Client: An arginine with glutamates for neighbours stands out on the strands of my target, a sporulation protein from Clostridia. What does this site want from an antibody Fv?

The target is: MRLYDEILKKLGGGESELAAGARYTVLPGRGGYFQGVKTVSEFSPERVILCFRRAVLEIEGCNFTVEKYCDGDLELSGKILCIKLSEG

The starting design is: VH: QVQLVQSGAEVVKPGASVKVSCKASGYTSQYVYIHWVRQAPGQGLEWIGSIFVVQRTTNYAQKFQGRATLTVDTSISTAYMELSRLRSDDTAVYYCTRIEYGKYSTEQVWGKGTTVTVSS VL: DIVMTQTPLSLSVTPGQPASISCKSSQSLVLGPGYTYLSWYLQKPGQSPQSLIYKVSNRHSGVPDRFSGSGSGTDFTLKISRVEAEDVGVYYCGQDLEGRMTFGSGTKVEIK

Backbone model:
């Protein structure tokens, strides 16, 4: 088990999950998908702030637009440069 | 600079509904919140609700849940607030305010208000 | 909803003297990345509200630098370094956390 866990950490993919019931996938240069979004607290072409059940993401980049937002699933188009996670 | 133009004053009877409009003129983004706030004569500011325009997701103050309905028509840059089952204590000036959160600054503008008088 | 408590309810100020208005929220106005959603508004007699300060301490465009905001978490202050006749009106604190909004009861500022 511990060896398997260590291998999975080294093989970490392009998908990451937030402990507070949030999941997101970043496609470099194209945008991302964010699941479990409770609120879009801020949105601009350069910064998006998403609230989840127990976490907040600050997403920085350029040319952000909303492709889809339905039932807590947000599809963000644009170039993502930085994602900052805050728990609480 | 964005300006908000609100519809004219309304006199309505108890039990009726009223729909107030708020049109944005000038450059406008859909990545904004439109908030509705009212002020009864001689009273402070009371929040009714908000709409995040691009997704039409709404929030309502508990007091107005089930009576207030917020909508937008993005083709004409206009937000609407409808309040149903009006009572005399709904007499107030109704304001819209538009908040646009940017990376370096927040922009906020207020409409001039729409007087709604509920009278028998 | 978040309750906003303002003190004092009214304030009578000699022209050119400072004024200070306190605002307390029933819960933290801080969102995870450290942004605090506390704003100040002025409603001059017979006018709609106008925005003065956003995110605690940032002046909106055109707001004179004699207005300053400070505070953190749940305790906030608006200061006017030198009150002028045009500053008369009712000042409101308000929060806009997560697409919701609540206001303090207001502080009426008058010149004596």
């Amino acid at each position: 088990m511990r060896l398997y866990d260590e291998i999975l950490k080294k093989l970490g993919g392009g998908e990451s999950e937030l402990a507070a019931g949030a999941r997101y996938t970043v496609l470099p240069g194209r945008g991302g998908y964010f699941q479990g979004v409770k609120t879009v607290s801020e949105f601009s072409p350069e910064r998006v702030i998403l609230c989840f059940r127990r976490a907040v993401l600050e997403i920085e980049g350029c040319n952000f637009t909303v492709e889809k937002y339905c039932d807590g699933d947000l599809e963000l188009s644009g170039k993502i440069l930085c994602i900052k996670l805050s728990e609480g | 600079q964005v300006q908000l133009v609100q519809s004219g004053a309304e006199v309505v009877k108890p039990g009726a509904s009223v729909k107030v409009s708020c049109k944005a003129s000038g450059y406008t983004s859909q990545y904004v919140y439109i908030h509705w706030v009212r002020q009864a004569p001689g009273q402070g500011l009371e929040w009714i609700g908000s709409i995040f325009v691009v997704q039409r997701t709404t929030n309502y103050a508990q007091k107005f849940q089930g009576r207030a309905t917020l909508t937008v028509d993005t083709s004409i840059s206009t937000a609407y607030m409808e309040l149903s089952r009006l009572r005399s204590d709904d007499t107030a000036v109704y304001y819209c305010t538009r908040i646009e959160y940017g990376k370096y600054s927040t922009e906020q503008v207020w409409g001039k208000g729409t007087t709604v008088t509920v009278s028998s | 909803d978040i309750v906003m408590t303002q003190t004092p309810l009214s304030l009578s100020v000699t022209p050119g003297q400072p004024a200070s208005i306190s605002c307390k929220s029933s819960q933290s106005l801080v969102l995870g990345p450290g942004y605090t959603y506390l704003s100040w508004y002025l409603q001059k007699p017979g006018q709609s509200p106008q925005s003065l300060i956003y995110k605690v301490s940032n002046r909106h465009s055109g707001v004179p630098d004699r207005f300053s905001g400070s505070g953190s978490g749940t305790d906030f202050t608006l200061k006017i370094s030198r009150v002028e006749a045009e500053d008369v009106g009712v000042y409101y604190c308000g929060q806009d956390l997560e697409g919701r909004m609540t206001f303090g009861s207001g502080t009426k500022v008058e010149i004596k």

Consultant: That arginine is R47, numbering sequentially along each chain rather than by an antibody scheme. Binder residues are marked VH or VL, and the rest belong to the target. Every structure and outcome here is a computed prediction, plausible but unconfirmed by measurement.

Client: The first trial is VH K103E, in CDR-H3. What happens?

Consultant: Predicted binding is much weaker. The lysine lies against E46 and R47, and its backbone hydrogen-bonds to R47. With glutamate, the Fv has no reliable placement. An acid probably fits poorly beside E46, so lysine stays.

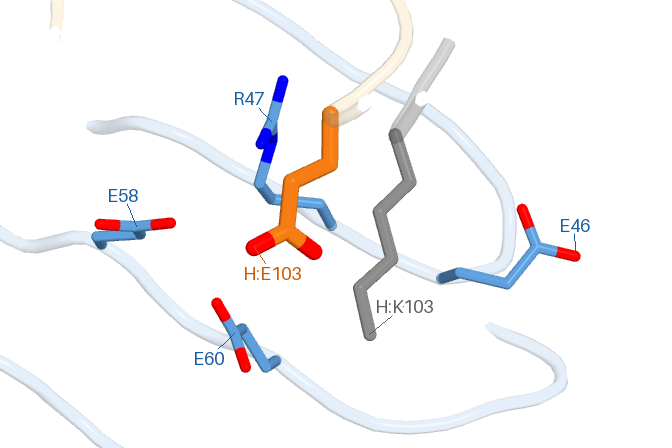
VH K103E is overlaid on the earlier pose, with the old side chain gray, the new one orange, and target E46, R47, E58 and E60 blue. In every panel, a dashed line is a polar contact in that particular model; the text follows the consensus of the predictions, so the two can differ.

Client: What about VL K55M, in CDR-L2?

Consultant: The modelled interface deteriorates sharply. This lysine forms a salt bridge with E42, though it also sits near the like charge of R47. Neutral methionine leaves the pose uncertain, suggesting that the bridge outweighs any repulsion.

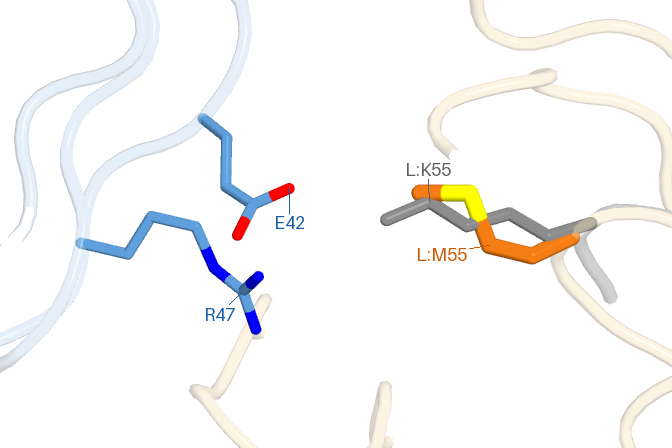
VL K55M is shown with target E42 and R47.

Client: And VH S105Y, in CDR-H3?

Consultant: Predicted binding is essentially unchanged. Neither serine nor tyrosine holds a lasting contact with the target. A salt bridge appears between VH K103 and E60, but brings no clear benefit, and the edit is dropped.

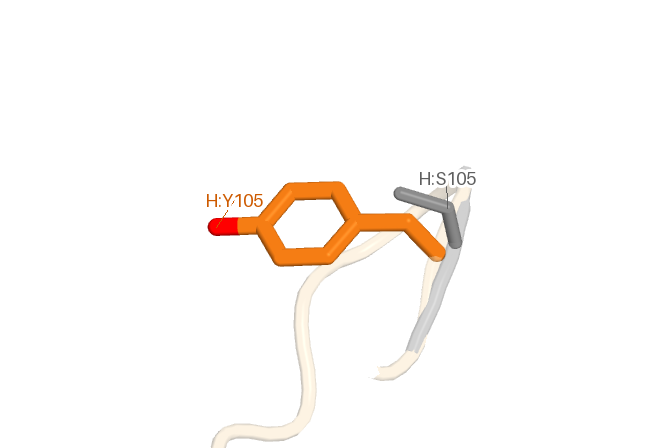
VH S105Y is shown with no target residue close enough to draw.

Client: How does VH T57E, in CDR-H2, fare?

Consultant: It is predicted to bind far worse. Threonine only grazes Y69, yet the glutamate variant has no dependable pose. So light a contact hardly explains the loss, although a charge may be costly beside that ring.

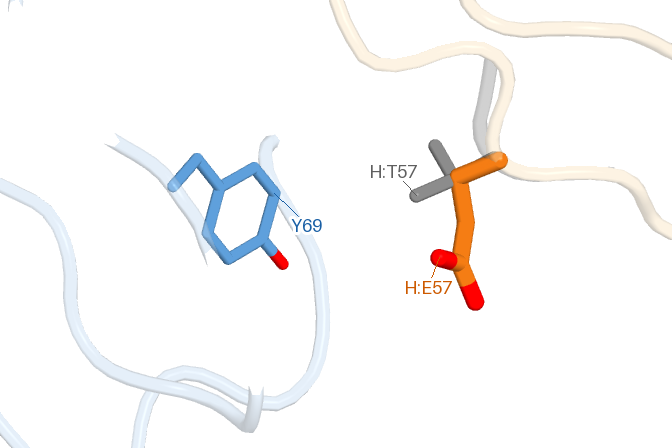
VH T57E is overlaid on the earlier pose beside target Y69.

Client: In the same loop, what does VH F52Y do?

Consultant: It makes predicted binding much weaker. Phenylalanine rests on V40 and F43, whereas tyrosine leaves the docking in doubt. The only addition is a hydroxyl, which may find neither room nor a partner on this nonpolar patch. The starting sequence remains the working design.

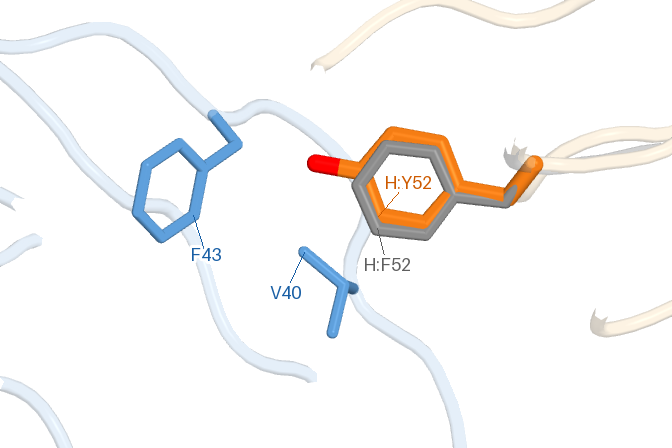
VH F52Y is overlaid on the earlier pose with target V40 and F43.

Client: What comes of VL G32K, in CDR-L1?

Consultant: The modelled interface improves. Glycine offers a backbone hydrogen bond to S86. Lysine instead lies along V56, E58 and S86 and forms a salt bridge with E58. That charge pairing plausibly outweighs the packing lost elsewhere, of VL P33 against V56 and E58 and of VH K103 against R47. The edit enters the working design.

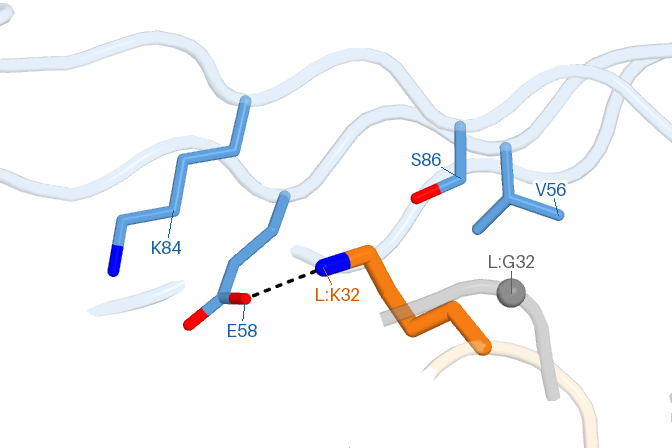
VL G32K is shown with target V56, E58, K84 and S86.

Client: How about VH V54L, in CDR-H2?

Consultant: It is predicted to bind about as well as the working design. Valine just brushes V66, while the longer leucine settles against F43 and V66. VH Y31 also gains contact with P45 and a hydrogen bond to the F64 backbone. The added contacts bring no evident advantage, so valine stays.

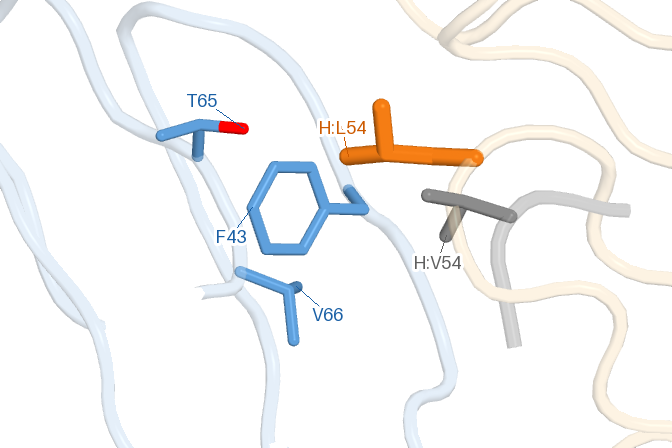
VH V54L is shown with target F43, T65 and V66.

Client: And VL G99N, in CDR-L3?

Consultant: Predicted binding is stronger. Glycine makes no consistent contact, but asparagine hydrogen-bonds to the backbone of S41. VH Y33 also comes against E42, and VL E98 hydrogen-bonds to T39. A small amide seems well suited to the available backbone of this strand. The working design now carries VL G32K + VL G99N.

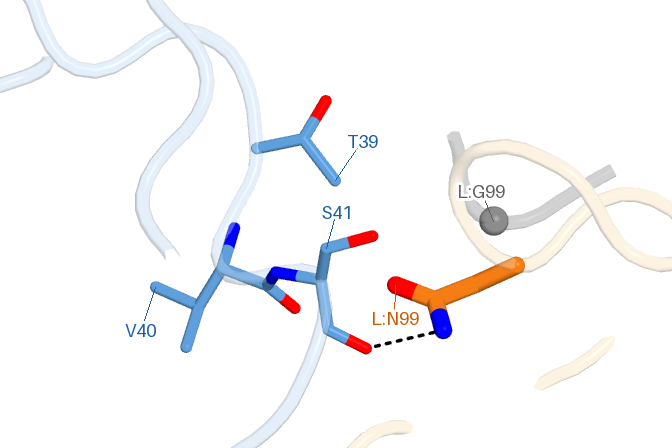
VL G99N is shown with target T39, V40 and S41.

Client: What does the trial of VL Y35F, in CDR-L1, show?

Consultant: The modelled interface deteriorates severely. Tyrosine nestles among E42, R47, I49 and E58 and hydrogen-bonds to R47 and E58. Phenylalanine keeps the ring but lacks the hydroxyl, and no trustworthy pose emerges. Those hydrogen bonds probably anchor the loop.

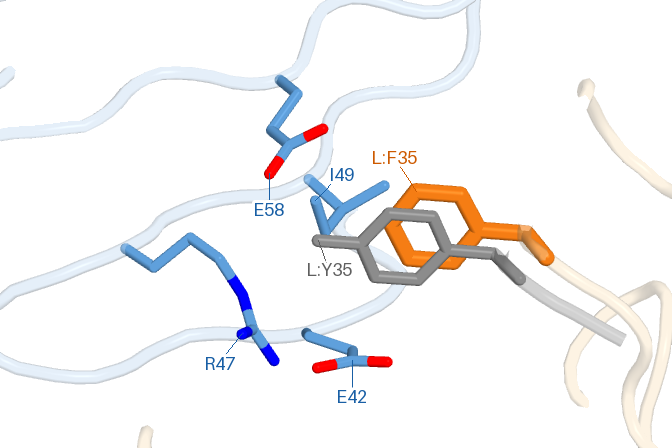
VL Y35F is overlaid on the earlier pose with target E42, R47, I49 and E58.

Client: And VH Y31R, in CDR-H1?

Consultant: That variant is predicted to bind much worse. Tyrosine covers F43, T65 and V66 and hydrogen-bonds to the V66 backbone. With arginine, the arrangement of the complex is unclear. A flexible, charged side chain is likely a poor substitute for a ring on this mostly nonpolar surface.

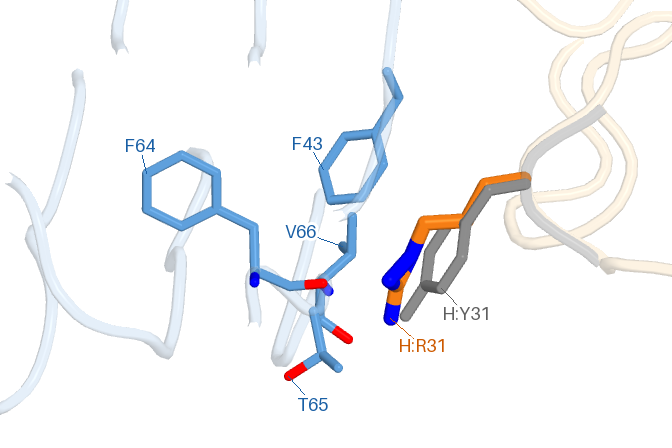
VH Y31R is overlaid on the earlier pose with target F43, F64, T65 and V66.

Client: Back in CDR-H3, what happens with VH G102F?

Consultant: Predicted binding is far weaker. The glycine backbone hydrogen-bonds to R47, and with phenylalanine the Fv finds no convincing position. The ring may crowd a spot where the loop approaches the target closely.

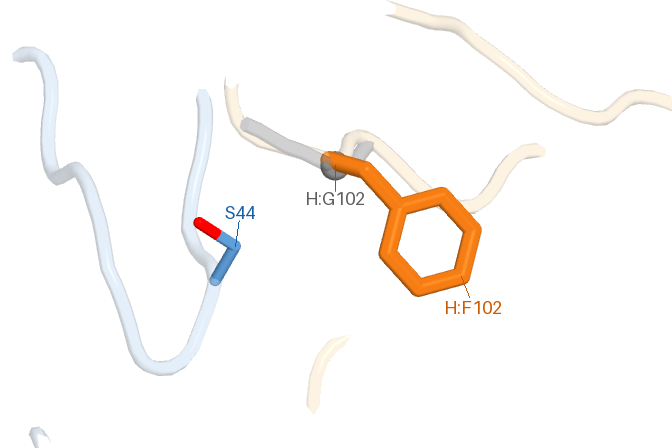
VH G102F is overlaid on the earlier pose near target S44.

Client: And VH G102L, at the same position?

Consultant: It too is predicted to bind far worse. Again, a defined pose with a backbone bond to R47 gives way to an uncertain one. Since aromatic and aliphatic replacements both suffer, the loop probably needs glycine's small size or backbone freedom. Glycine stays.

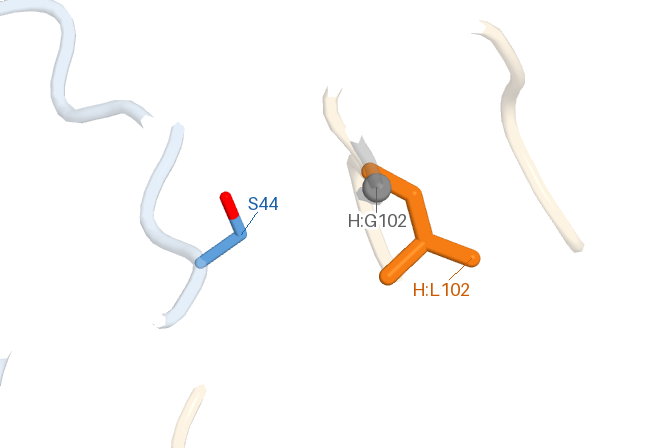
VH G102L is overlaid on the earlier pose near target S44.

Client: Next door, what about VH Y101G?

Consultant: The modelled interface deteriorates. Tyrosine leans on E42. With glycine the Fv docks differently, and that residue forms backbone-to-backbone hydrogen bonds with D71 and G72. The ring may help hold the earlier orientation, and the working design keeps it.

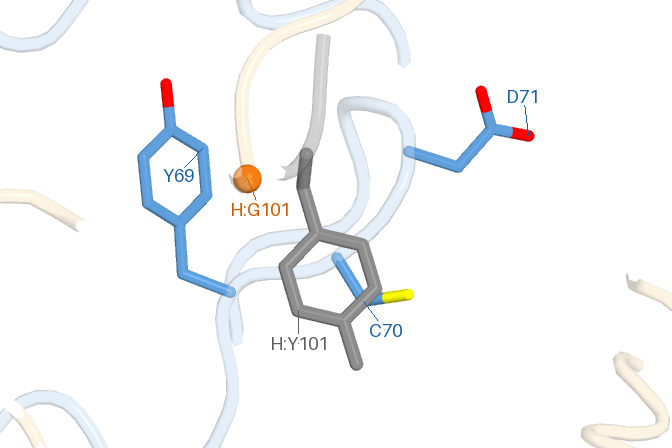
VH Y101G is shown with the old binder overlaid on the new pose, near target Y69, C70 and D71.

Client: How does VH Q55L, in CDR-H2, turn out?

Consultant: It is predicted to bind better. Glutamine and leucine both contact V66 and Y69, but a nonpolar side chain presumably matches them better than an amide. VH T57 now rests on Y69, while VL K32 loses touch with V56. The edit joins the working design.

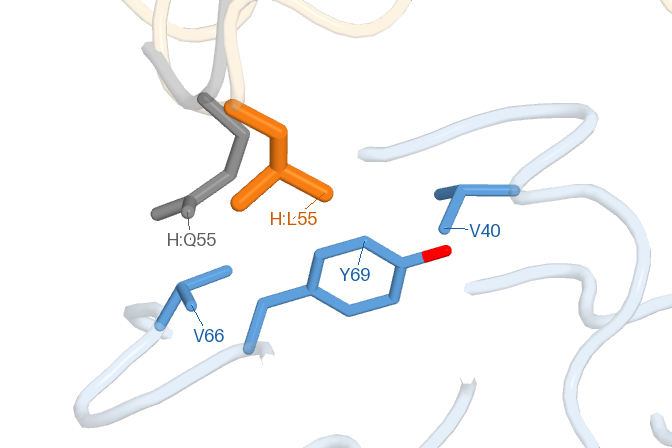
VH Q55L is shown with target V40, V66 and Y69.

Client: And VH Y101H, in CDR-H3?

Consultant: Predicted binding is weaker. Histidine sits against E42, as tyrosine does. VL Y37 gains a hydrogen bond to S41 and VL N99 to the V40 backbone, while VH Y33 loses its contact with E42. These exchanges do not clearly explain the result, but both replacements here suggest that the larger tyrosine ring fits better. The edit is dropped.

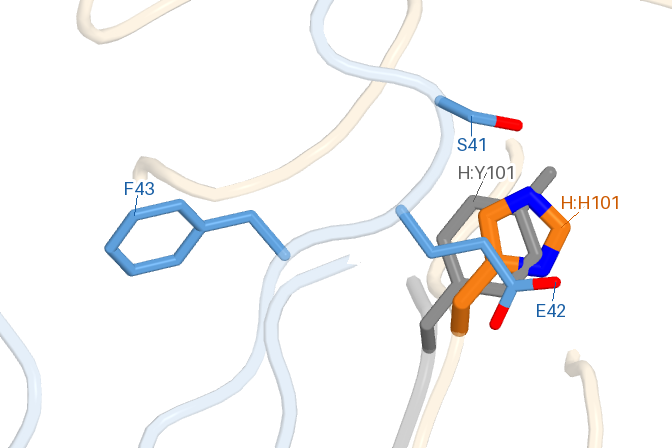
VH Y101H is shown with target S41, E42 and F43.

Client: Which design comes out best overall?

Consultant: The one carrying VL G32K + VL G99N + VH Q55L. It is predicted to bind far better than the start, and its interface is modelled with confidence.

Its sequence is: VH: QVQLVQSGAEVVKPGASVKVSCKASGYTSQYVYIHWVRQAPGQGLEWIGSIFVVLRTTNYAQKFQGRATLTVDTSISTAYMELSRLRSDDTAVYYCTRIEYGKYSTEQVWGKGTTVTVSS VL: DIVMTQTPLSLSVTPGQPASISCKSSQSLVLKPGYTYLSWYLQKPGQSPQSLIYKVSNRHSGVPDRFSGSGSGTDFTLKISRVEAEDVGVYYCGQDLENRMTFGSGTKVEIK

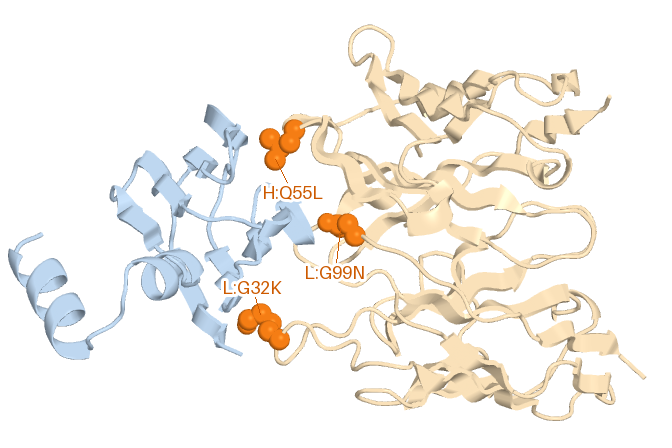
The final complex is shown with the target pale blue, the binder pale orange, and side chains that differ from the start as orange spheres.

Client: So what does this target want from a binder?

Consultant: On the patch formed by V40, F43, V66 and Y69, the predictions favor aromatic and nonpolar side chains: VH Y31, VH F52 and VH L55. Around the charged E42, R47 and E58, they favor lysines for salt bridges, VL K55 and VL K32, along with the hydroxyl of VL Y35 and the ring of VH Y101. They also favor keeping VH G102 and VH K103, whose backbones meet R47, and offering the S41 backbone a small polar partner, VL N99.

They argue against glutamate at VH 57 or VH 103, bulk at VH 102, arginine at VH 31 and a hydroxyl at VH 52. Extra size at VH 54 or VH 105 brings no predicted gain, so matching the local chemistry appears to matter more than simply adding contact.